A binder for the CHC2 zinc finger domain-containing protein from Mucilaginibacter faces a mixed chemical problem. The site sets exposed hydrophobic side chains among arginines and lysines, with glutamates to one side, so a partner must cover the greasy surface while accommodating charges of both signs.

The target sequence is: MTILAGVITANFYMSVTSSNLVNLAAKYMILKESRRSLRGQCPFHEDAGESLMISPDKNIFKCFGCGKEGGPAEFKFAIEQLNKA

The starting antibody Fv is: VH: DVQLQESGPSLVKPSQTLSLTCSVTGDSITSDFWSWIRKFPGNRLEYMGFVFDEGYTYYNPSLKSRISITRDTSKNQYYLDLNSVTTEDTATYYCANDGGEYWGQGTLVTVSA VL: DIVLTQSPATLSVTPGNSVSLSCRASQSVLTSLHWYQQKSHESPRLLIKYASQSLSGIPSRFSGSGSGTDFTLSINSVETEDFGMYFCQQSSSSPSTFGGGTKLEIK

Computed backbone of the complex, before any changes:
């Protein structure tokens, strides 16, 4: 409850609990709220910034750095590919 | 429900800036990734880039020095500016959400002296 | 850039028969491969996303398969409204790229 509870507002919390991708991604990265989106450091490449963006309304992510994108299934698949490497 | 409509000139002279508008109805432009795609004569499609919430953008590296994608949330519109055009920029330009579910009808832009 | 090679370039078919269209990527795109139909004077229409995910409003005769580098769009019992261009698109690596297309035409 520490960092996640301290970062989660009522709007952010409702967004996280209503989005399968957001819940999944939160297991592998720290997500910060930005208006109607979330962002964080991409786990799929050496990201010096916060290049991975999530639209909770559309349940999709895109990384401006490495180009990875998709929904929950694609995020999980990309994580699994990292573990194999 | 979601509709996109391109507007702008159909003829642009070489070295000028091609400027197009995409008007979006039925969804907020702050809730999705919004892109421009063009189709050259001969059926070749090129992904140009997108704009996202807070104005974050991605541009195809082949266009990066010439392209700008911006938005106006109060009008629910986003825009393409392509600088220093040549006849090789003649194409049908589409606006679309980046997931490809909704497309405008396309607008043919001819670059000719 | 990832190159998507579609084959055949042209496919002639009698309505009622089934066909398969190929898209091959120059490197793995995982499952981030999408299929579009584009008829003359129309905008592209998304048929299949993420290799095999069906979409509401798309006839069930369209299906997709594959992962990595080799992908297939299948059309069971082609109908006359199915003739036109078909494109694949990858969204795994920047920049996103499209294949050169397959023209499906009446035999």
């Amino acid at each position: 409850m520490t960092i996640l509870a301290g970062v989660i507002t009522a709007n952010f919390y409702m967004s996280v609990t209503s989005s399968n991708l957001v819940n999944l991604a939160a297991k592998y990265m720290i997500l910060k709220e930005s208006r109607r989106s979330l962002r964080g450091q991409c786990p799929f490449h050496e990201d010096a910034g916060e290049s991975l963006m999530i639209s909770p309304d559309k349940n999709i992510f895109k990384c401006f750095g490495c180009g990875k994108e998709g929904g929950p299934a694609e995020f999980k698949f990309a994580i699994e590919q990292l573990n194999k490497a | 429900d979601v509709q996109l409509q391109e507007s702008g000139p159909s003829l642009v002279k070489p070295s000028q800036t091609l400027s197009l508008t995409c008007s979006v109805t039925g969804d907020s432009i702050t809730s999705d990734f919004w892109s421009w795609i063009r189709k050259f004569p001969g059926n070749r499609l090129e992904y140009m880039g997108f704009v996202f919430d807070e104005g974050y953008t991605y541009y195809n590296p082949s266009l990066k020095s010439r392209i700008s994608i911006t938005r106006d949330t109060s009008k629910n519109q986003y825009y393409l500016d392509l600088n220093s055009v040549t006849t090789e920029d003649t194409a049908t330009y589409y606006c679309a959400n980046d997931g490809g579910e909704y497309w405008g009808q396309g607008t043919l832009v001819t670059v000719s002296a | 850039d990832i190159v998507l090679t579609q084959s055949p370039a042209t496919l002639s078919v009698t309505p009622g028969n089934s066909v398969s269209l190929s898209c091959r990527a120059s490197q793995s795109v995982l499952t981030s491969l999408h299929w579009y139909q584009q008829k003359s004077h129309e905008s592209p229409r998304l048929l299949i996303k993420y290799a095999s995910q069906s979409l509401s409003g798309i006839p069930s005769r369209f299906s997709g398969s594959g992962s990595g580098t080799d992908f297939t769009l299948s059309i069971n019992s082609v109908e006359t409204e199915d003739f036109g261009m078909y494109f694949c698109q990858q969204s795994s690596s920047s920049p996103s790229t499209f294949g050169g297309g397959t023209k499906l035409e009446i035999k």

All structures and outcomes here come from computation, and none from experiment. Numbering runs sequentially along each chain; antibody residues carry the prefix VH or VL, and residues without one belong to the target. Each variant is made from the best design so far, initially the starting Fv, and compared with it.

The first variant changes VH phenylalanine 33 to tryptophan in CDR-H1, where the phenyl ring lies against Met53, Ile60 and Lys62. The prediction is a large regression. No reliable complex emerges, which suggests that the larger indole does not fit among these side chains.

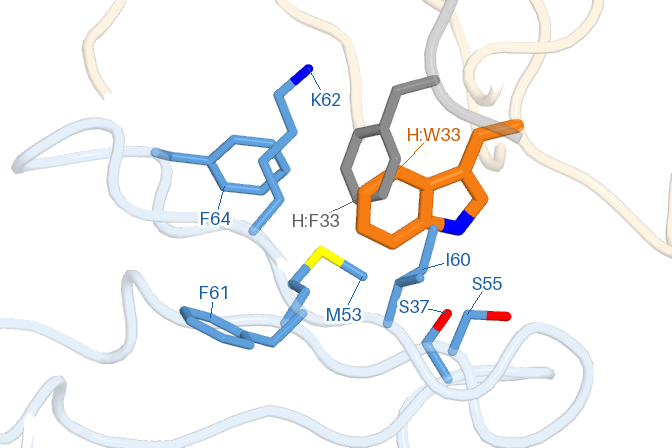
VH phenylalanine 33 to tryptophan near Met53, Ile60 and Lys62, with the old side chain gray, the new one orange and target residues blue. Here and below, any dashes link polar atoms that lie close in one sampled model; the discussion ignores those that don't recur across predictions.

VH tyrosine 58 to glycine removes a CDR-H2 ring that only grazes Phe64. The complex is predicted to bind more tightly, and the substitution is kept. Glycine is just as marginal a neighbour of Phe64, so the contacts do not explain the gain.

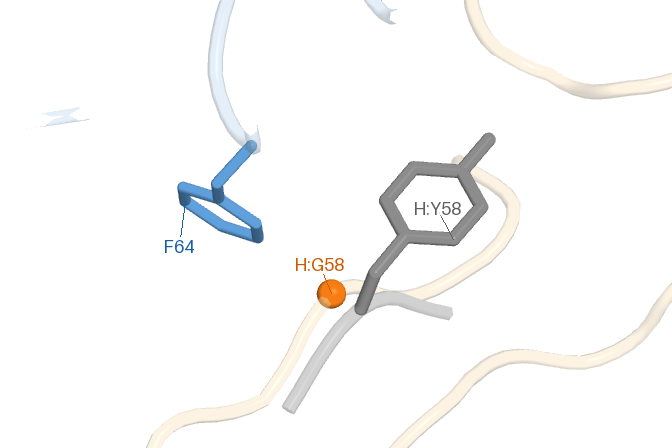
VH tyrosine 58 to glycine beside Phe64.

VH aspartate 98 to alanine alters a CDR-H3 residue that rests on Lys62 and forms a salt bridge with it, though close to the like charge of Glu69. Interaction is expected to be disfavoured. Alanine holds no steady contact, and the ion pair is apparently worth more than any relief from repulsion.

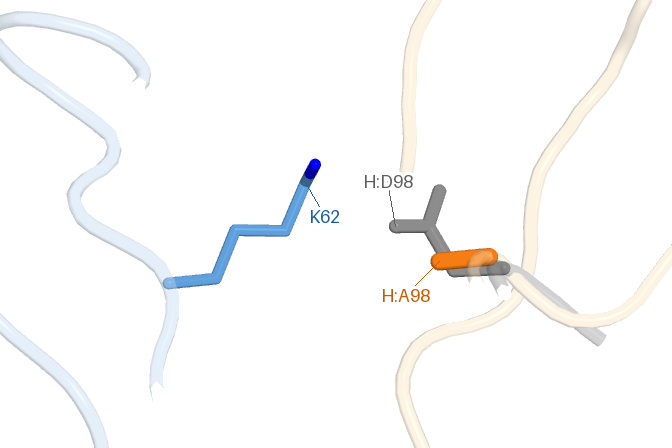
VH aspartate 98 to alanine beside Lys62.

VH phenylalanine 33 to serine puts a small hydroxyl side chain where the ring meets Met53, Ile60 and Lys62. The computed result is a large step back, with no dependable binding arrangement. Serine probably leaves this hydrophobic surface uncovered.

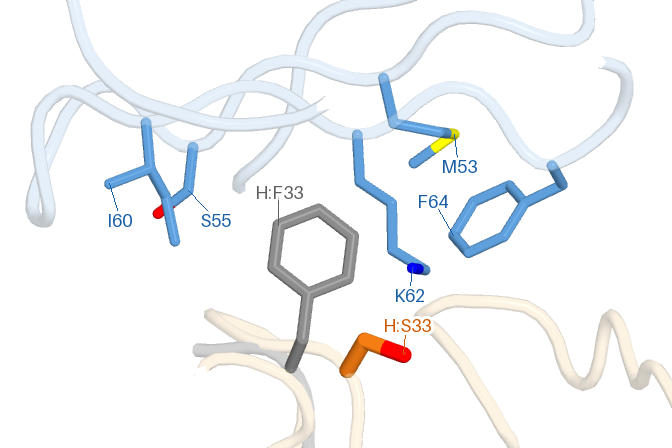
VH phenylalanine 33 to serine near Met53, Ile60 and Lys62.

VH glutamate 54 to arginine reverses a charge in CDR-H2. The glutamate hydrogen-bonds to Ser34 and the Arg35 backbone, and pairs with the Arg35 side chain. Predicted binding is weaker. Arginine merely brushes Ser34, and VH Asp53 loses its bond to the Arg36 backbone, although VL Tyr50 gains one to the Gly70 backbone. A cation is likely unwelcome beside two consecutive arginines.

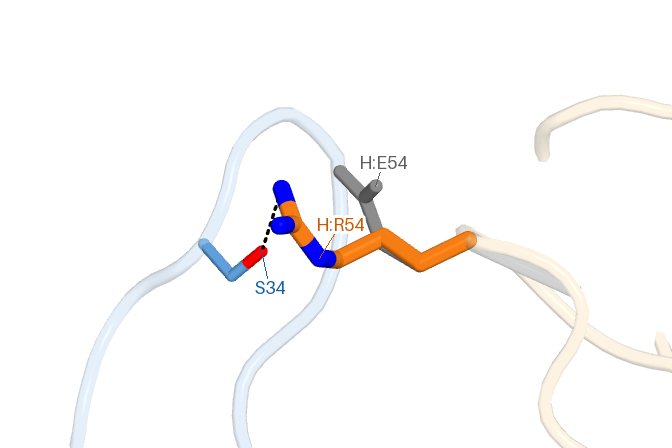
VH glutamate 54 to arginine near Ser34, with the old binder laid onto the new pose.

VL serine 94 to glutamate changes a CDR-L3 residue whose backbone hydrogen-bonds to that of Cys66. The modelled interaction is disfavoured. The bond disappears, leaving glancing contact with Phe64, Gly65 and Cys66. A long charged side chain may prevent the close approach that two backbones need.

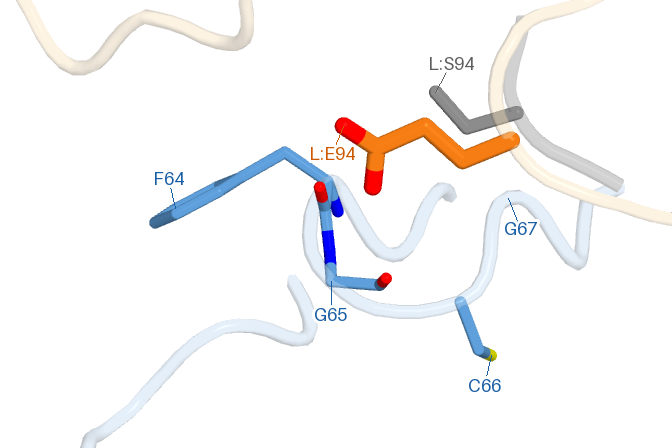
VL serine 94 to glutamate beside Phe64, Gly65 and Cys66.

VL tyrosine 50 to tryptophan enlarges a CDR-L2 ring that hydrogen-bonds to Glu69 and lies across Glu69, Gly70 and Glu74. This is a predicted regression. Tryptophan still covers Gly70 and Glu74 but loses Glu69, presumably because its ring nitrogen cannot donate a hydrogen bond from where the phenolic hydroxyl does.

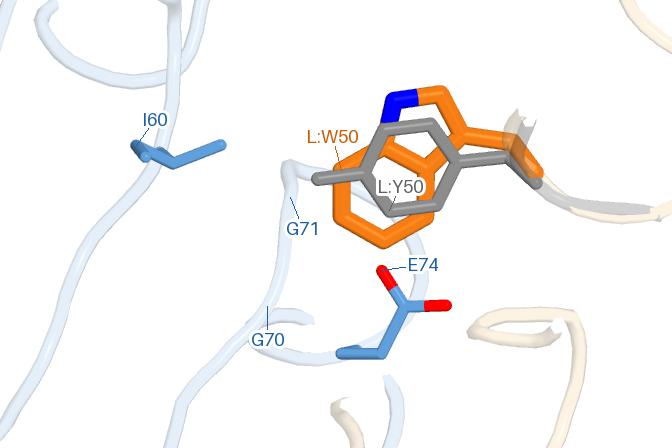
VL tyrosine 50 to tryptophan near Gly70 and Glu74, with the old binder laid onto the new pose.

VH phenylalanine 50 to glycine strips away a CDR-H2 side chain that contacts Met53 and Lys62. Binding is predicted to be much weaker, and no convincing complex forms. Glycine may loosen the local backbone as well as leave a gap, so the loss does not prove that a ring is required.

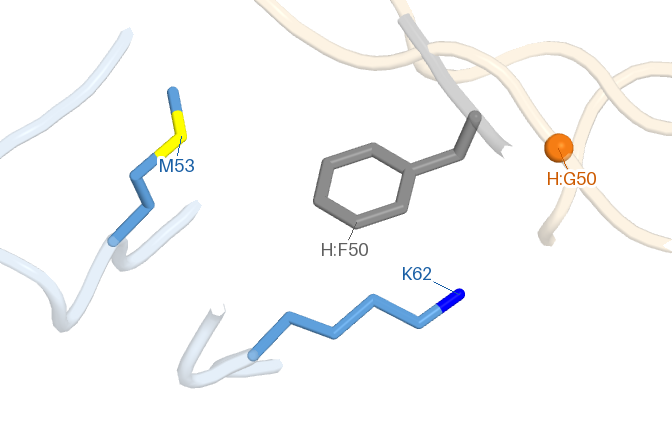
VH phenylalanine 50 to glycine near Met53 and Lys62.

VH aspartate 53 to asparagine neutralises a CDR-H2 residue that sits against Ser37 and hydrogen-bonds to it and to the backbone at Arg36 and Ser37. The interaction is computed to be essentially unaffected, and aspartate stays. Asparagine only skims Ser34, Arg35 and Ser37, while VH Phe50 loses contact with Met53. The tie despite these losses suggests that the bonds give little net benefit, perhaps because a carboxylate is costly to take out of water.

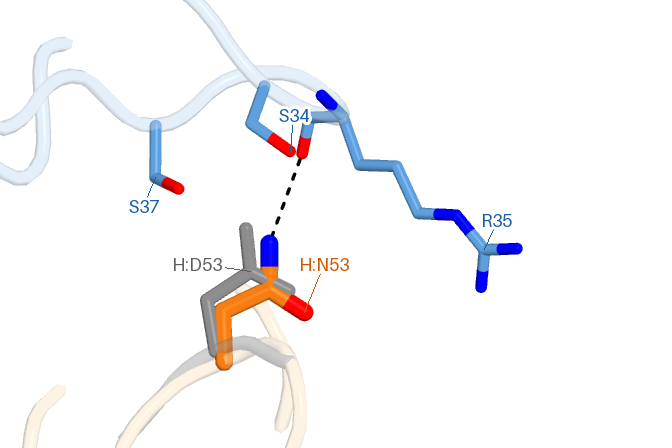
VH aspartate 53 to asparagine near Ser34, Arg35 and Ser37, with the old binder laid onto the new pose.

VH phenylalanine 33 to leucine offers Met53, Ile60 and Lys62 an aliphatic group in place of the ring they touch. The prediction is a severe regression, without a trustworthy pose. Hydrophobicity alone seems insufficient, as a branched chain lacks the reach and flat face of a phenyl group.

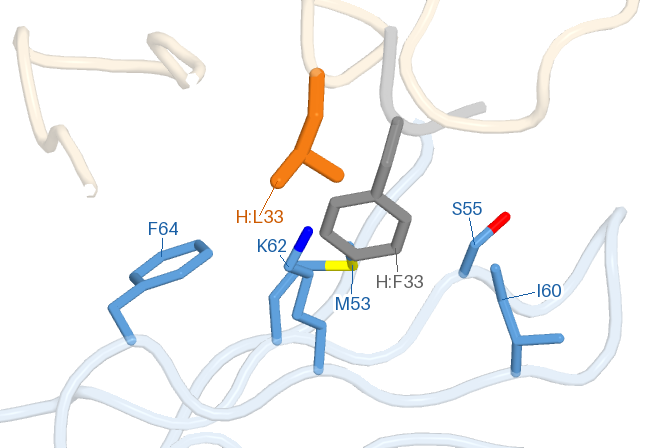
VH phenylalanine 33 to leucine near Met53, Ile60 and Lys62.

VH aspartate 27 to serine removes the CDR-H1 carboxylate that pairs with Lys58. The complex is expected to bind less tightly. Serine makes no lasting contact, and VH Asp32 takes up a salt bridge with Lys58. That exchange appears not to compensate, since VH Phe52 also loses contact with Ile54 and VH Asp53 its bond to the Arg36 backbone.

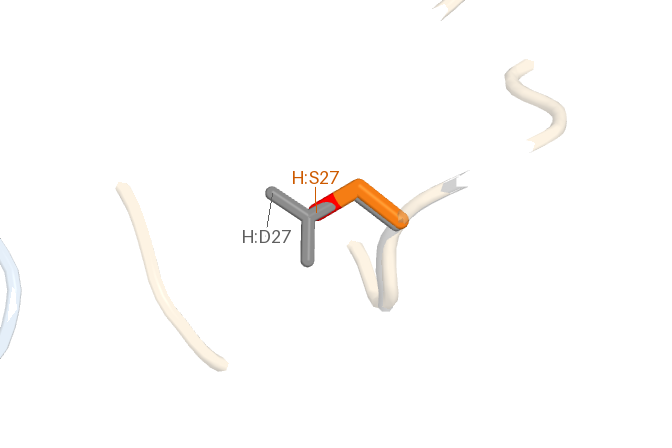
VH aspartate 27 to serine, with the old binder laid onto the new pose and no target residue close enough to be drawn.

The next variant combines VH phenylalanine 50 to serine with VH tyrosine 56 to aspartate, both in CDR-H2. The phenylalanine touches Met53 and Lys62; the tyrosine hydrogen-bonds to Arg39 and lies against Arg39 and Met53. Interaction is predicted to be favoured, and both substitutions are carried forward.

VH Asp56 now forms a salt bridge with Arg39 and contacts Met53 and Phe64. VH Ser50, VH Phe33 and VH Phe52 also settle against Phe64. Plausibly, removing two bulky rings lets that side chain nestle closer while Arg39 gains a counter-charge. Neither substitution can be credited alone, but VH position 50 can evidently do without a ring in this setting.

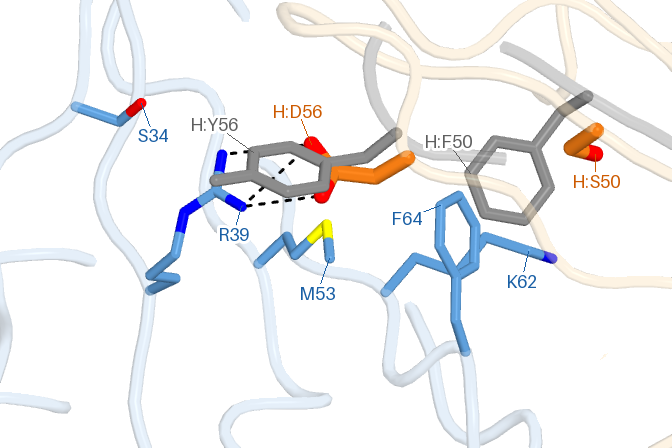
VH phenylalanine 50 to serine and VH tyrosine 56 to aspartate near Arg39, Met53, Lys62 and Phe64.

VH phenylalanine 33 to aspartate is paired with VL serine 91 to glycine. The ring by now contacts Met53, Ile60, Phe61, Lys62 and Phe64, and the serine, in CDR-L3, touches and hydrogen-bonds to Glu69. The computed outcome is a large regression, with no credible complex. A charge on the hydrophobic patch would be costly, in keeping with the other substitutions for this ring, but the lost serine hydroxyl may contribute too.

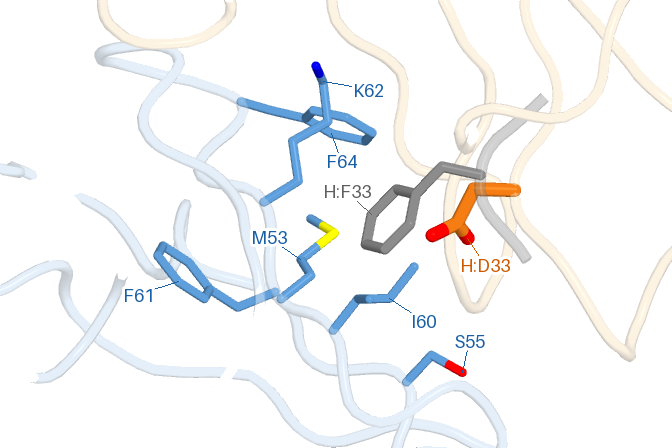
VH phenylalanine 33 to aspartate near Met53, Ile60, Phe61, Lys62 and Phe64, with the variant laid onto the earlier design's pose.

VH aspartate 53 to leucine comes with VL threonine 31 to serine. The aspartate touches and hydrogen-bonds to Ser37, while the threonine, in CDR-L1, has no steady partner. Predicted binding is far weaker. The leucine lies against Ser37, Met53 and Ser55, and the new serine grazes Phe77. VH Phe52 trades Ser37 for Lys62 and Cys63, VH Glu54 meets Met53, and both VH Phe33 and VH Ser50 lose Phe64. Since asparagine is tolerated, lost polarity is a likelier cause than lost charge, though the two substitutions cannot be separated.

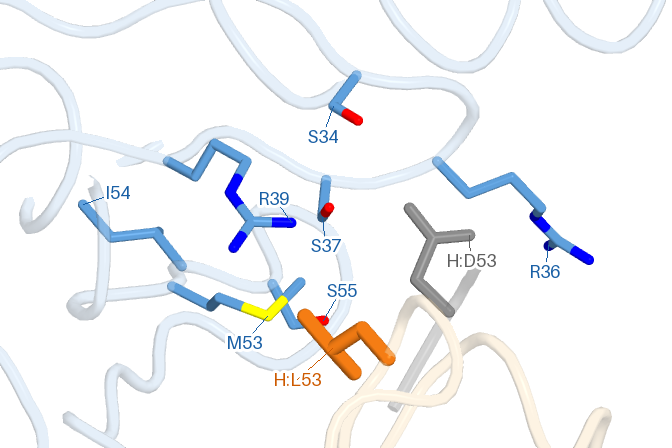
VH aspartate 53 to leucine near Ser37, Met53 and Ser55.

VL tyrosine 50 to serine keeps a hydroxyl but drops the ring that spans Glu69, Gly70 and Glu74 and carries a hydrogen bond to Glu69. Interaction is predicted to be strongly disfavoured, and the binder finds no well-defined position. Taken with tryptophan, this suggests that the ring supplies packing and also holds the hydroxyl within reach of Glu69.

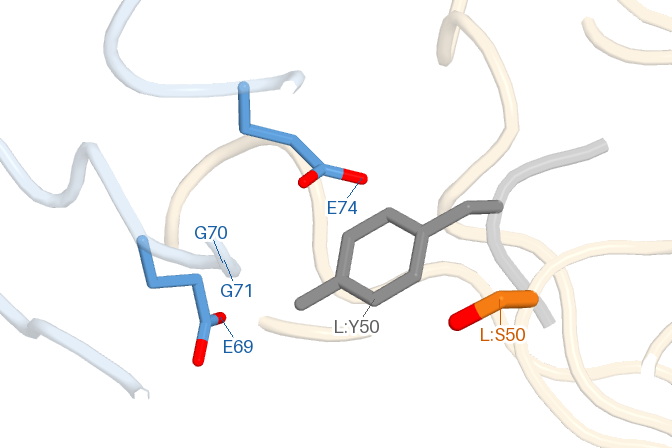
VL tyrosine 50 to serine near Glu69, Gly70 and Glu74.

VH threonine 57 to lysine changes a CDR-H2 residue in only slight contact with Phe64. The prediction is an improvement, and the lysine is retained. It too scarcely meets Phe64, and VH Ser50 loses its packing there, so direct contacts offer no reason for the gain.

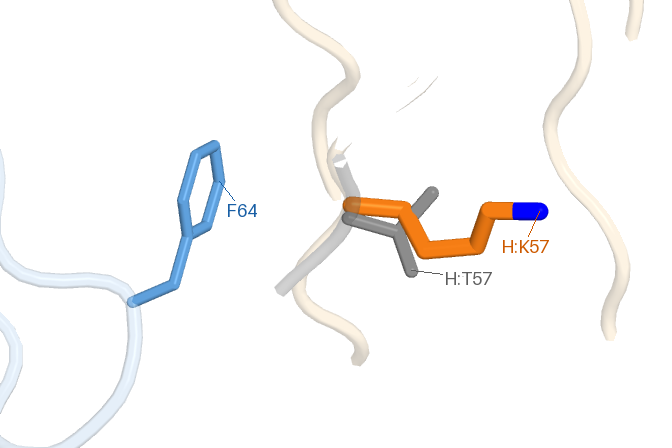
VH threonine 57 to lysine beside Phe64.

VH aspartate 32 to leucine replaces a CDR-H1 residue that rests against Lys58. The complex is predicted to bind much less tightly and cannot be placed with confidence. Leucine may deprive the lysine of a nearby negative charge, or disturb the loop that presents VH Phe33.

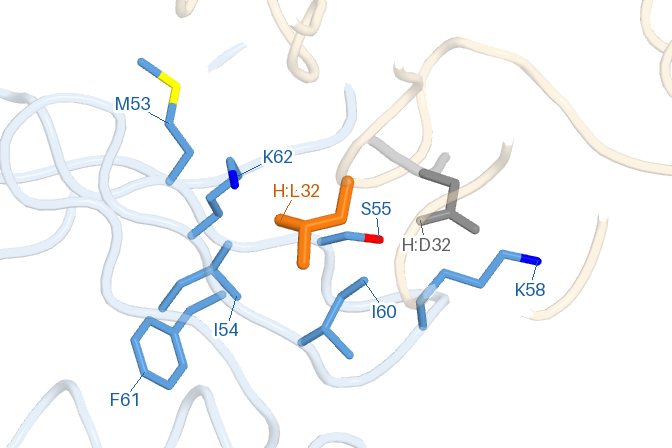
VH aspartate 32 to leucine near Lys58 and Ile60, with the variant laid onto the earlier design's pose.

VH valine 51 to isoleucine adds one carbon to a CDR-H2 residue that hardly reaches Phe64. The modelled interaction is strongly disfavoured, with no reliable pose. Target contacts do not account for this; the extra bulk may shift the loop from within the antibody.

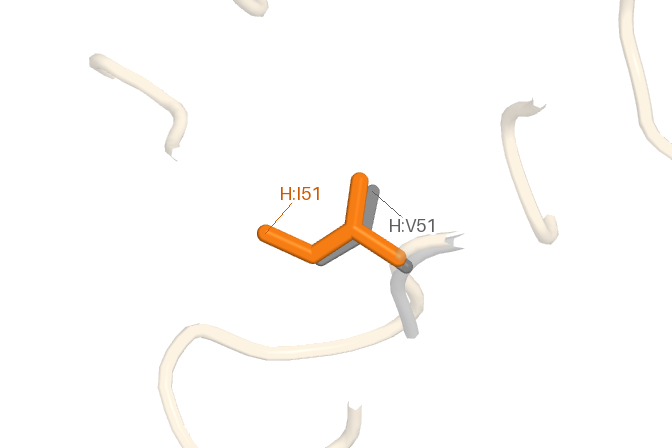
VH valine 51 to isoleucine, with no target residue close enough to be drawn.

The best design overall carries four substitutions, all in VH: phenylalanine 50 to serine, tyrosine 56 to aspartate, threonine 57 to lysine and tyrosine 58 to glycine. It is predicted to bind far better than the starting Fv, through a confidently modelled interface.

Its sequence is: VH: DVQLQESGPSLVKPSQTLSLTCSVTGDSITSDFWSWIRKFPGNRLEYMGSVFDEGDKGYNPSLKSRISITRDTSKNQYYLDLNSVTTEDTATYYCANDGGEYWGQGTLVTVSA VL: DIVLTQSPATLSVTPGNSVSLSCRASQSVLTSLHWYQQKSHESPRLLIKYASQSLSGIPSRFSGSGSGTDFTLSINSVETEDFGMYFCQQSSSSPSTFGGGTKLEIK

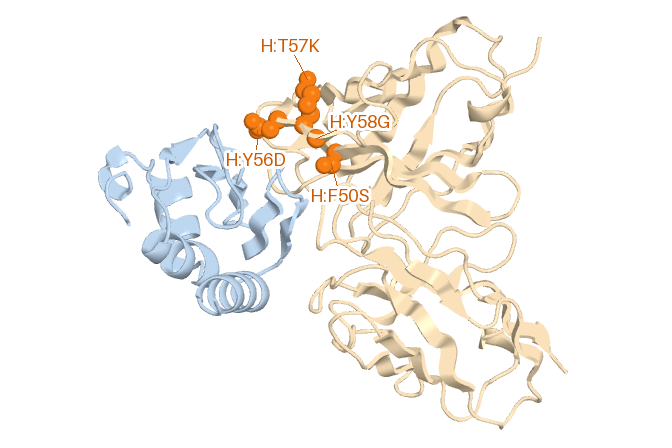
The whole final complex, with the target pale blue, the binder pale orange and the side chains that differ from the start as orange spheres.

For this target, the predictions favour an aromatic centre surrounded by well-placed acids. VH Phe33 covers Met53, Ile60 and their neighbours, and no replacement tried is tolerated. VH Phe52, itself unvaried, lies alongside it on Met53 and Phe64. Around them, VH Asp27 and VH Asp32 face Lys58, VH Glu54 faces Arg35, VH Asp56 pairs with Arg39, and VH Asp98 pairs with Lys62. VH position 53 accepts aspartate or asparagine. On the acidic side, VL Tyr50 supplies both a ring and a hydrogen bond to Glu69, while a small VL Ser94 suits backbone pairing with Cys66.

The predicted gains lie in CDR-H2, with serine 50 and aspartate 56 taken together, and with lysine 57 and glycine 58 for reasons the contacts leave open. The predictions argue against removing the acids that face lysines, placing a cation beside Arg35, or resizing VH Phe33 and VL Tyr50. They also disfavour glycine at VH position 50 and even slightly more bulk at VH position 51.